User: A tryptophan on the target borders the pocket that holds the binder's last residue, itself a tryptophan. The target is an amino acid kinase family protein from Planctomycetota, possibly one domain of it, and the binder is a 63-residue minibinder.

Target: MRRVIKIGGSLLLRDALSDSIQAWAVRQPPAQTIGIVGGGELIDAVRRLDAAFPSPSSWLHWQCVGLLRTTFEWLAPQLSGWHIESTPEQFERLRRFPECHHHLVAVDAFYHAATPSPLPEDWTTTTDAIAGWLSILIGADELVLLKSCDVDTSRSLSELARQGVVDAALPMLADRLPPVRFVNLAAEADR

Starting binder: SRREEFLRWAAREFNATIDGDLNLDQVKETPFYREMLAKFLAEGFSEEELEDFIAAQLGKGNW

Structure prediction before any mutation:
Amino acid sequence: MRRVIKIGGSLLLRDALSDSIQAWAVRQPPAQTIGIVGGGELIDAVRRLDAAFPSPSSWLHWQCVGLLRTTFEWLAPQLSGWHIESTPEQFERLRRFPECHHHLVAVDAFYHAATPSPLPEDWTTTTDAIAGWLSILIGADELVLLKSCDVDTSRSLSELARQGVVDAALPMLADRLPPVRFVNLAAEADR
Amino acid sequence: SRREEFLRWAAREFNATIDGDLNLDQVKETPFYREMLAKFLAEGFSEEELEDFIAAQLGKGNW
């Protein structure tokens, strides 16, 4: 079994984030778990710059992907016992050898300007859709979006995108996605 | 165009005022939404166009 998780950028400033992730992961059925992390306030700052002085969308999209390296490297040492996959070679190894380990993967190990992808290179694509694309690339059995708030799971991905809860590109992949699950880590931490 | 310039202004106002952790239904309950709706209507946009605009702004926060 393979599970892709996205650690939402809004979670990055929470106290005891690593403990919350670990406690949640231990409760899950055994799987190879492949995590990516959002940009958080780093990408919020880029968004504000772009609103003030617009940049070409494709160029800015890849700048945002580049910033994900920073949040990845910041979080990696906090995830005790996780395998840290920072290069394309390391990513390809985990694809071929599906051991039931927890992995944190740098987004730029599998997603960069030279990589074929169906995703738009603009603000409709965020780490949500990139996690969706990762789940397709590796044939994941589920995609889990870790969030800081509750999500109304009676709504479709398209409806959630119209609410701003997920990005607009994620529902574009809907026919190819594995089952998608939302987890409020703030509620989990309060248990 | 005038519509494009208005939307850029609206994006700056949104970024200065609204916390990115909200969803559209929550933004609709703020004073910002009422004020912005009046301005969107005055510029010839519909309320649906405002809702789509806000959802797009919130969606950017999912990085």

How should I read the effects of mutating the binder?

Reply: The structures are models, so every effect on binding is a prediction, not a measurement. Each trial is compared with the incumbent, the best design so far.

User: The first trial combines leucine 24 to phenylalanine, lysine 28 to leucine, alanine 55 to arginine and lysine 60 to arginine. On the target, Leu24 bonds backbone to backbone with Gln163, Ala55 touches Arg162, and Lys60 lies against Arg47 and Trp123. Lys28 has no steady partner. What happens?

Reply: Predicted affinity is far lower, and no reliable pose emerges. Adding arginines near the target's own may cause repulsion, but no mutation is isolated.

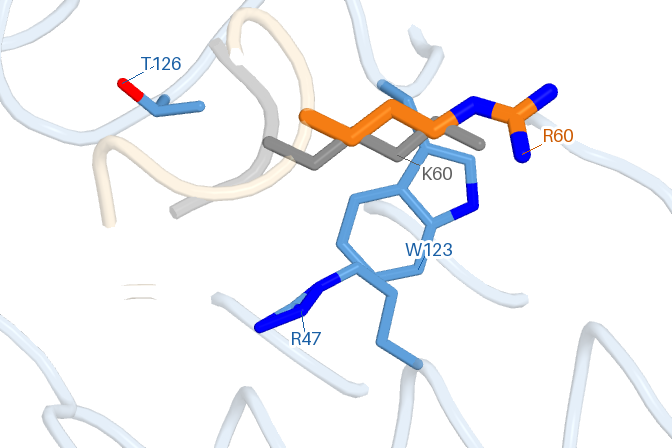
Lysine 60 to arginine near Arg47 and Trp123, with the old side chain gray, the new one orange and target residues blue. Throughout, dashed lines are the polar contacts of just the one model drawn; only those that persist from model to model count as bonds in the text.

User: What about leucine 24 to phenylalanine with leucine 58 to methionine, lysine 60 to glutamine and asparagine 62 to leucine? Leu58 touches the target's Gly164. Asn62 hydrogen-bonds to that glycine's backbone and, through its own backbone, to the target's Lys6 and Thr126.

Reply: The calculation strongly disfavors this set. The binder's placement is uncertain, so contacts cannot explain why.

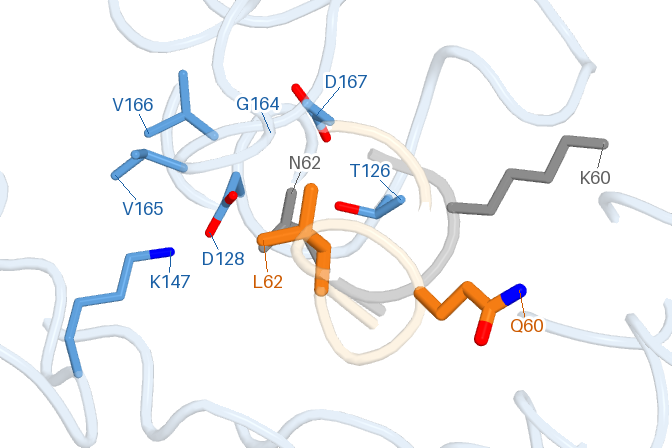
Asparagine 62 to leucine and lysine 60 to glutamine, with target Thr126, Asp128 and Gly164.

User: And glycine 59 to glutamine? The glycine only grazes the target's Thr126, Gly164, Val166 and Asp167.

Reply: Predicted affinity is about the same, so glycine stays. Glutamine hydrogen-bonds to the backbone of target Ala161 and touches Asp167 and Ala168, apparently to little benefit.

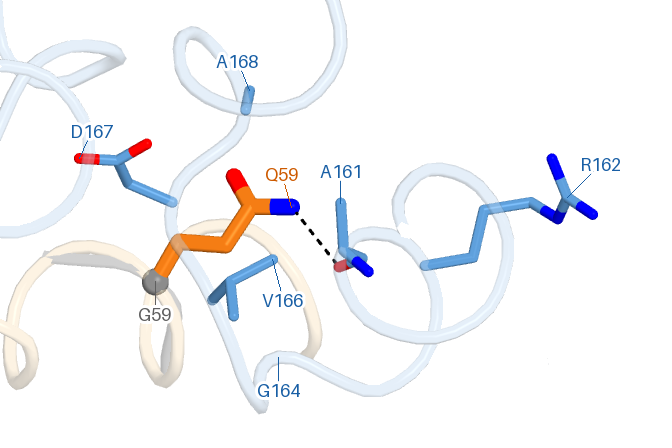
Glycine 59 to glutamine, with target Ala161, Asp167 and Ala168.

User: Take asparagine 62 to methionine alone. Besides its hydrogen bonds, the asparagine rests against the target's Thr126, Asp128 and Val166.

Reply: The modelled interaction gets much weaker. Methionine keeps those neighbors but loses the bond to Gly164. A nonpolar side chain probably fits poorly beside the target's charged Asp128 and Lys147.

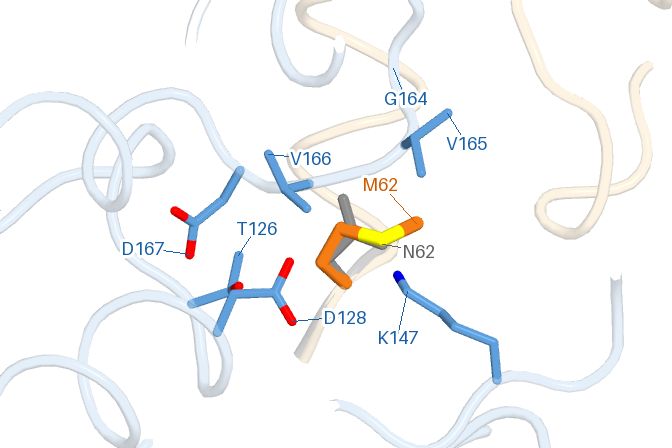
Asparagine 62 to methionine, with target Asp128, Lys147 and Gly164.

User: Next come aspartate 21 to proline, asparagine 23 to isoleucine, leucine 24 to phenylalanine and asparagine 62 to leucine. Asp21 brushes the target's Ser10 and Ser148, and Asn23 its Gln163 and Val165.

Reply: This is expected to be a much weaker binder. Ile23 meets target Val165 and Phe24 retains the Gln163 contacts, while Leu62 loses the Gly164 bond. A nonpolar residue 62 is again suspect, though the others may contribute.

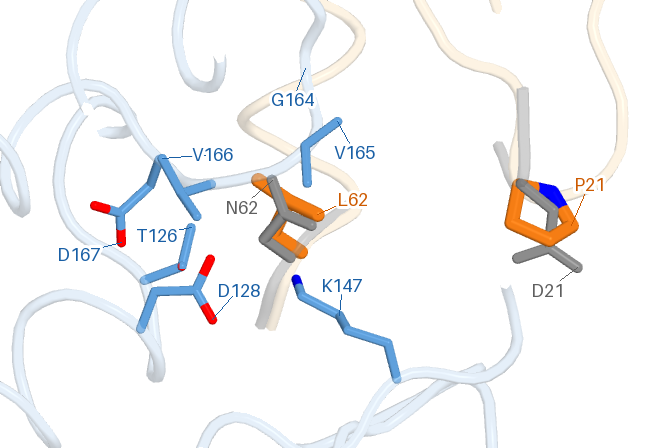
Asparagine 62 to leucine and aspartate 21 to proline, with target Thr126, Asp128 and Val166.

User: What does asparagine 15 to aspartate do? The asparagine hydrogen-bonds to the target's Arg47 and leans on Arg48.

Reply: The modelled interface improves, making this the incumbent. Aspartate forms salt bridges with both arginines, likely because it adds a complementary charge with almost no change in shape. The binder's Asn62 also gains a hydrogen bond to target Lys147.

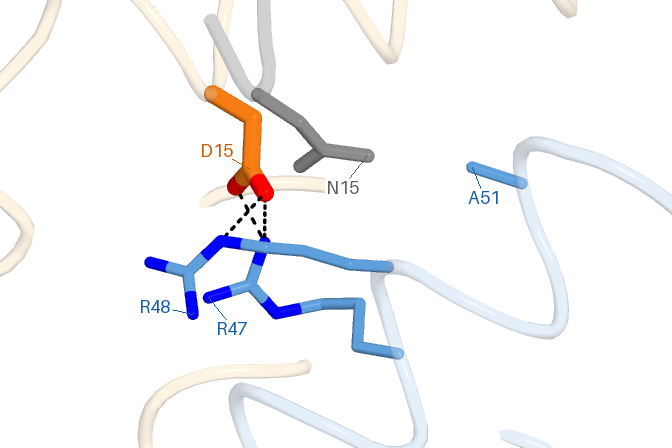
Asparagine 15 to aspartate, with target Arg47 and Arg48.

User: And next door, alanine 16 to lysine? The alanine has no steady target contact.

Reply: The calculation is essentially indifferent, and the incumbent stands. Lysine finds no partner either.

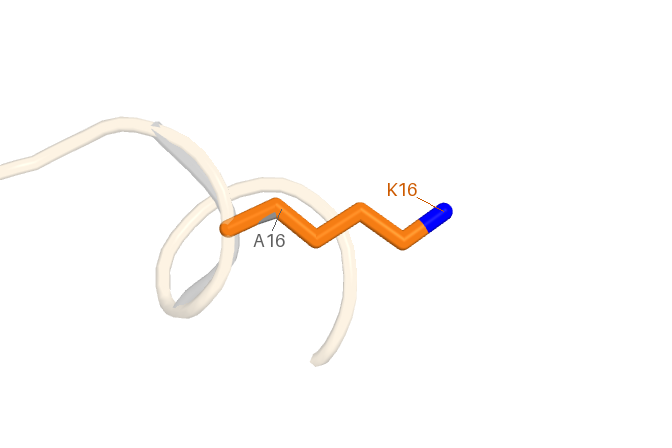
Alanine 16 to lysine, with no target residue close enough to draw.

User: Consider alanine 11 to glycine, aspartate 15 to glutamate, alanine 55 to phenylalanine and leucine 58 to proline. Ala11 skims the target's Ala51, Asp15 holds the arginine pair, and Ala55 and Leu58 touch target Arg162 and Gly164.

Reply: The modelled interface deteriorates sharply, leaving no dependable pose. Glycine and proline can both destabilize helices, and here both fall within one, but the cause remains unresolved.

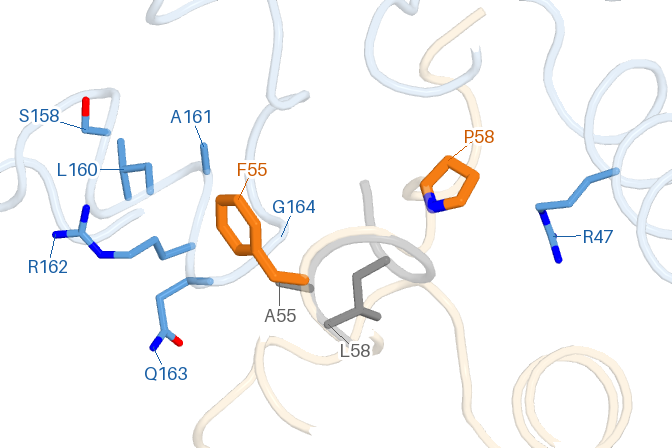
Alanine 55 to phenylalanine and leucine 58 to proline, laid onto the earlier pose near target Arg162 and Gly164.

User: How about alanine 16 to lysine, glycine 20 to leucine, aspartate 21 to glutamate and glutamine 57 to glutamate? Only Asp21 has a steady contact, now a hydrogen bond to target Ser148.

Reply: Predicted affinity is higher, and all four mutations enter the incumbent. Glu21 hydrogen-bonds to the target's Ser10 as well as Ser148, Leu20 grazes its Asp44 and Arg47, and Lys16 and Glu57 have no steady partners. Glutamate's longer reach may help, but the gain belongs to the set.

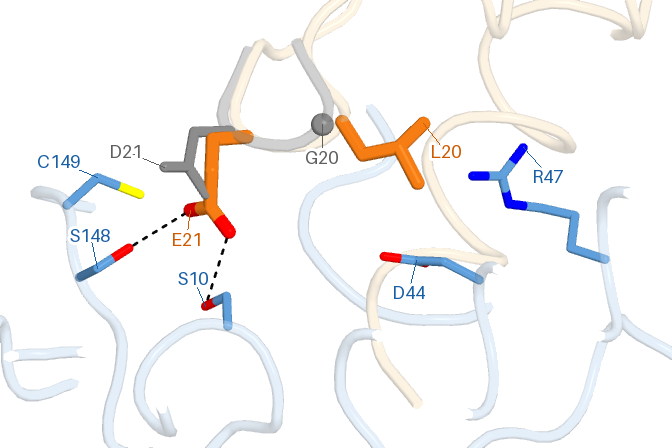
Aspartate 21 to glutamate and glycine 20 to leucine, with target Ser10, Asp44, Arg47 and Ser148.

User: Now leucine 20 to methionine, asparagine 23 to leucine, leucine 24 to isoleucine and alanine 55 to leucine? Leu20 has those light contacts, Asn23 and Leu24 engage the target's Gln163, and Ala55 meets its Arg162.

Reply: The set is heavily disfavored by the calculation and yields no trustworthy pose. Crowding near Arg162 and Gln163 is one possible reason.

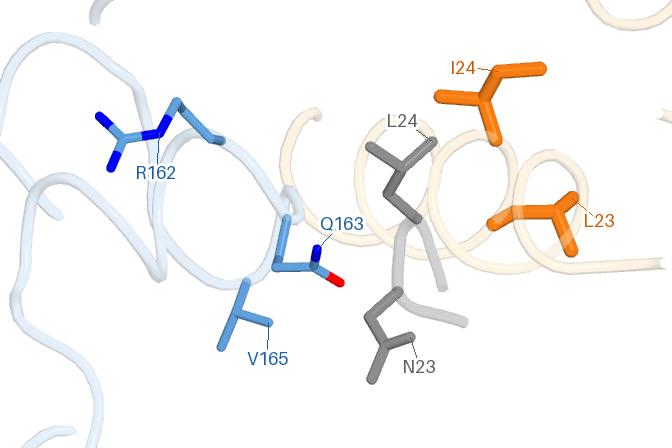
Asparagine 23 to leucine and leucine 24 to isoleucine, laid onto the earlier pose near target Arg162, Gln163 and Val165.

User: What about asparagine 62 to glutamine? The asparagine still bonds to target Gly164, and its backbone to Lys6, Thr126 and Thr127.

Reply: The modelled interaction is about as strong, so asparagine remains. Glutamine keeps the Gly164 bond and adds one to Lys147, but the backbone bond to Thr126 goes, as does binder Asn23's contact with Gln163. The longer amide seems an even trade.

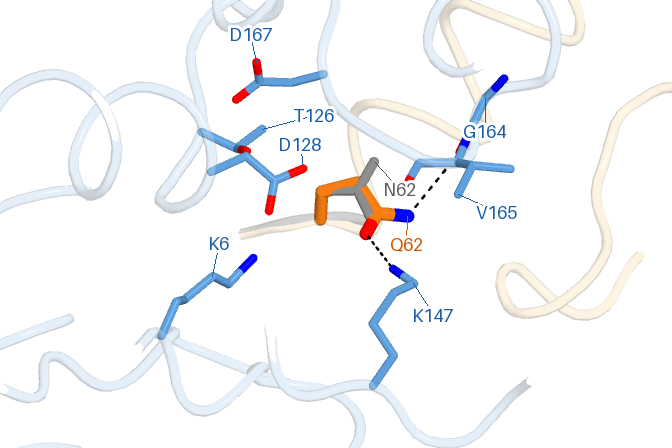
Asparagine 62 to glutamine, with target Thr126, Lys147 and Gly164.

User: And aspartate 15 to tyrosine, at the salt bridges with the target's Arg47 and Arg48?

Reply: A weaker binder is expected. Tyrosine lies against both arginines and target Ala51, and binder Leu20 settles against Arg47, but this packing apparently cannot replace the charge pairing.

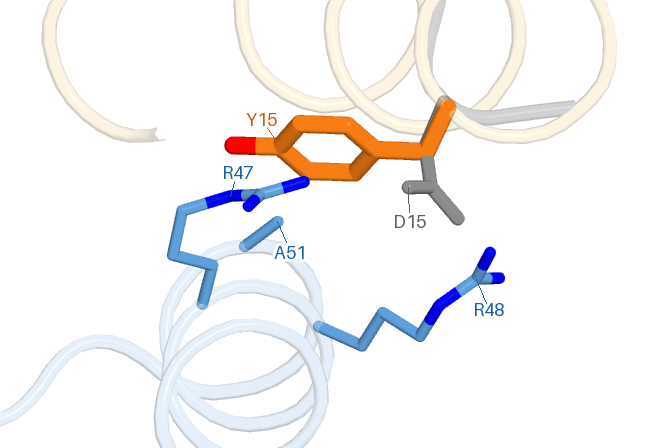
Aspartate 15 to tyrosine, with target Arg47, Arg48 and Ala51.

User: What of leucine 58 to phenylalanine, where the leucine rests on target Gly164?

Reply: Predicted affinity is much lower. Phenylalanine still touches Gly164, but the binder's Asn23, Leu24 and Asp25 each lose an interaction with target Gln163. The ring may nudge that segment out of position.

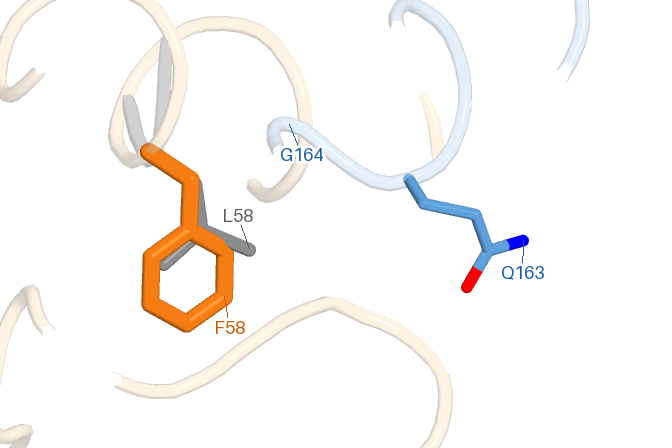
Leucine 58 to phenylalanine, with target Gln163 and Gly164.

User: Does glutamate 21 to arginine matter? The glutamate hydrogen-bonds to the target's Ser10 and Ser148.

Reply: Predicted affinity hardly moves, and glutamate is retained. Arginine merely touches Ser10, which suggests those bonds are dispensable and weakens the case that they drove the earlier gain.

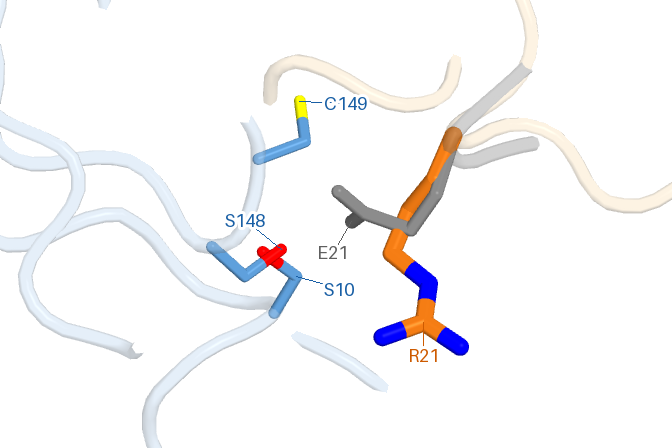
Glutamate 21 to arginine, with target Ser10 and Ser148.

User: And asparagine 62 to arginine, replacing the amide that bonds to target Gly164?

Reply: The modelled interface is comparable, so the incumbent holds. Arginine loses that bond and approaches the like-charged target Lys147, while binder Trp63 loses a bond to target Thr125. The nearby target Asp128 and Asp167 may compensate. Since methionine also loses the Gly164 bond and fares far worse, polarity seems to matter more than that bond.

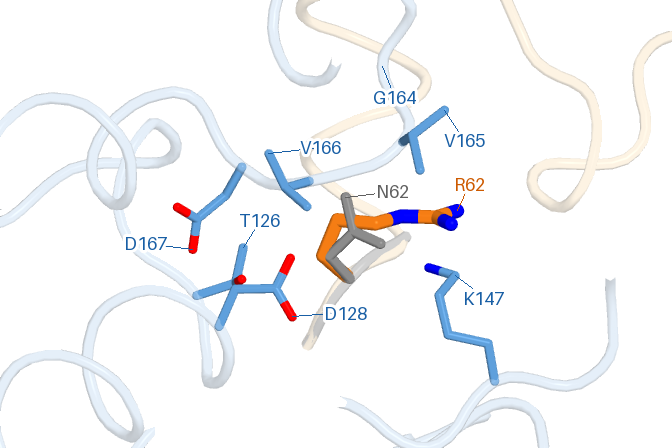
Asparagine 62 to arginine, with target Asp128, Lys147 and Asp167.

User: What about tryptophan 63 to methionine? The tryptophan fills a target pocket lined by Ile43, His61, Cys64, Val65, Leu68, Trp123, Thr125 to Thr127 and Ile130, and hydrogen-bonds to the backbones of Gly39 and Thr125.

Reply: The modelled interaction gets weaker. Methionine keeps the Gly39 bond but touches only Ile43, Cys64, Val65 and Thr126, and binder Asn62 trades its Gly164 and Val166 contacts for bonds to target Thr127 and Asp128. The slimmer side chain probably underfills the pocket, and it lacks the ring NH to donate to Thr125.

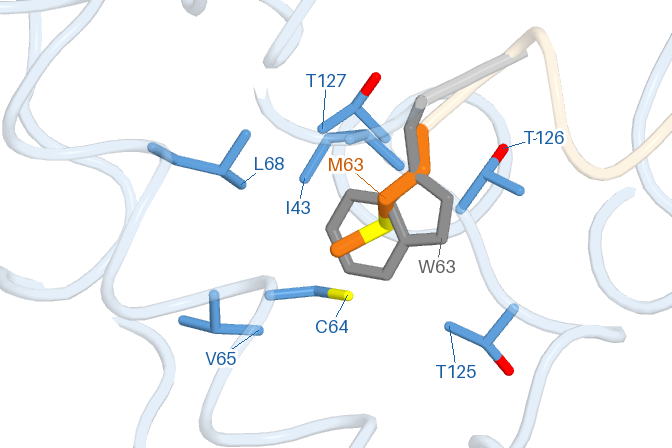
Tryptophan 63 to methionine, with target Ile43, Cys64, Val65 and Leu68.

User: Which design comes out best?

Reply: The incumbent carrying Asp15, Lys16, Leu20, Glu21 and Glu57. Its predicted affinity is far higher than the start's, and its interface is modelled with confidence.

Final binder: SRREEFLRWAAREFDKTIDLELNLDQVKETPFYREMLAKFLAEGFSEEELEDFIAAELGKGNW

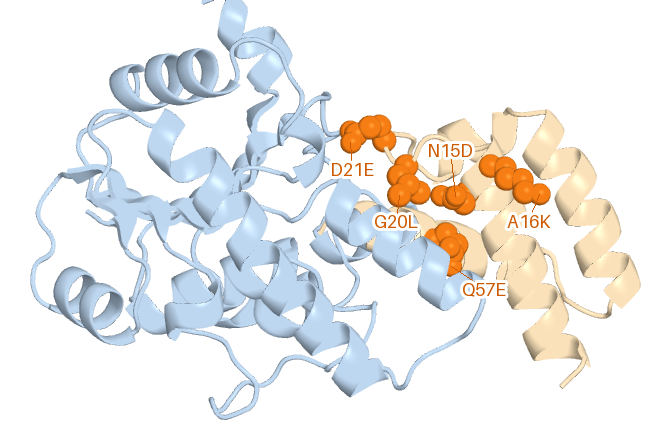
The final complex, with the target pale blue, the binder pale orange and side chains that differ from the start as orange spheres.

User: So what does this target want from a binder?

Reply: The predictions favor tryptophan at binder position 63 to fill the pocket, a polar side chain at 62, and aspartate at 15 facing the target's Arg47 and Arg48. They also favor leucine over phenylalanine at 58, apparently preserving the hold of binder residues 23 to 25 on target Gln163. Binder Asp25 pairs with target Arg155, and Lys60 packs against target Trp123, though neither is tested alone. Positions 16, 21 and 59 look tolerant.

The calculations argue against a nonpolar residue at 62, losing the charge at 15 and shrinking residue 63. Larger side chains at 55 and replacements at 24 appear only in disfavored combinations, so their individual effects remain open.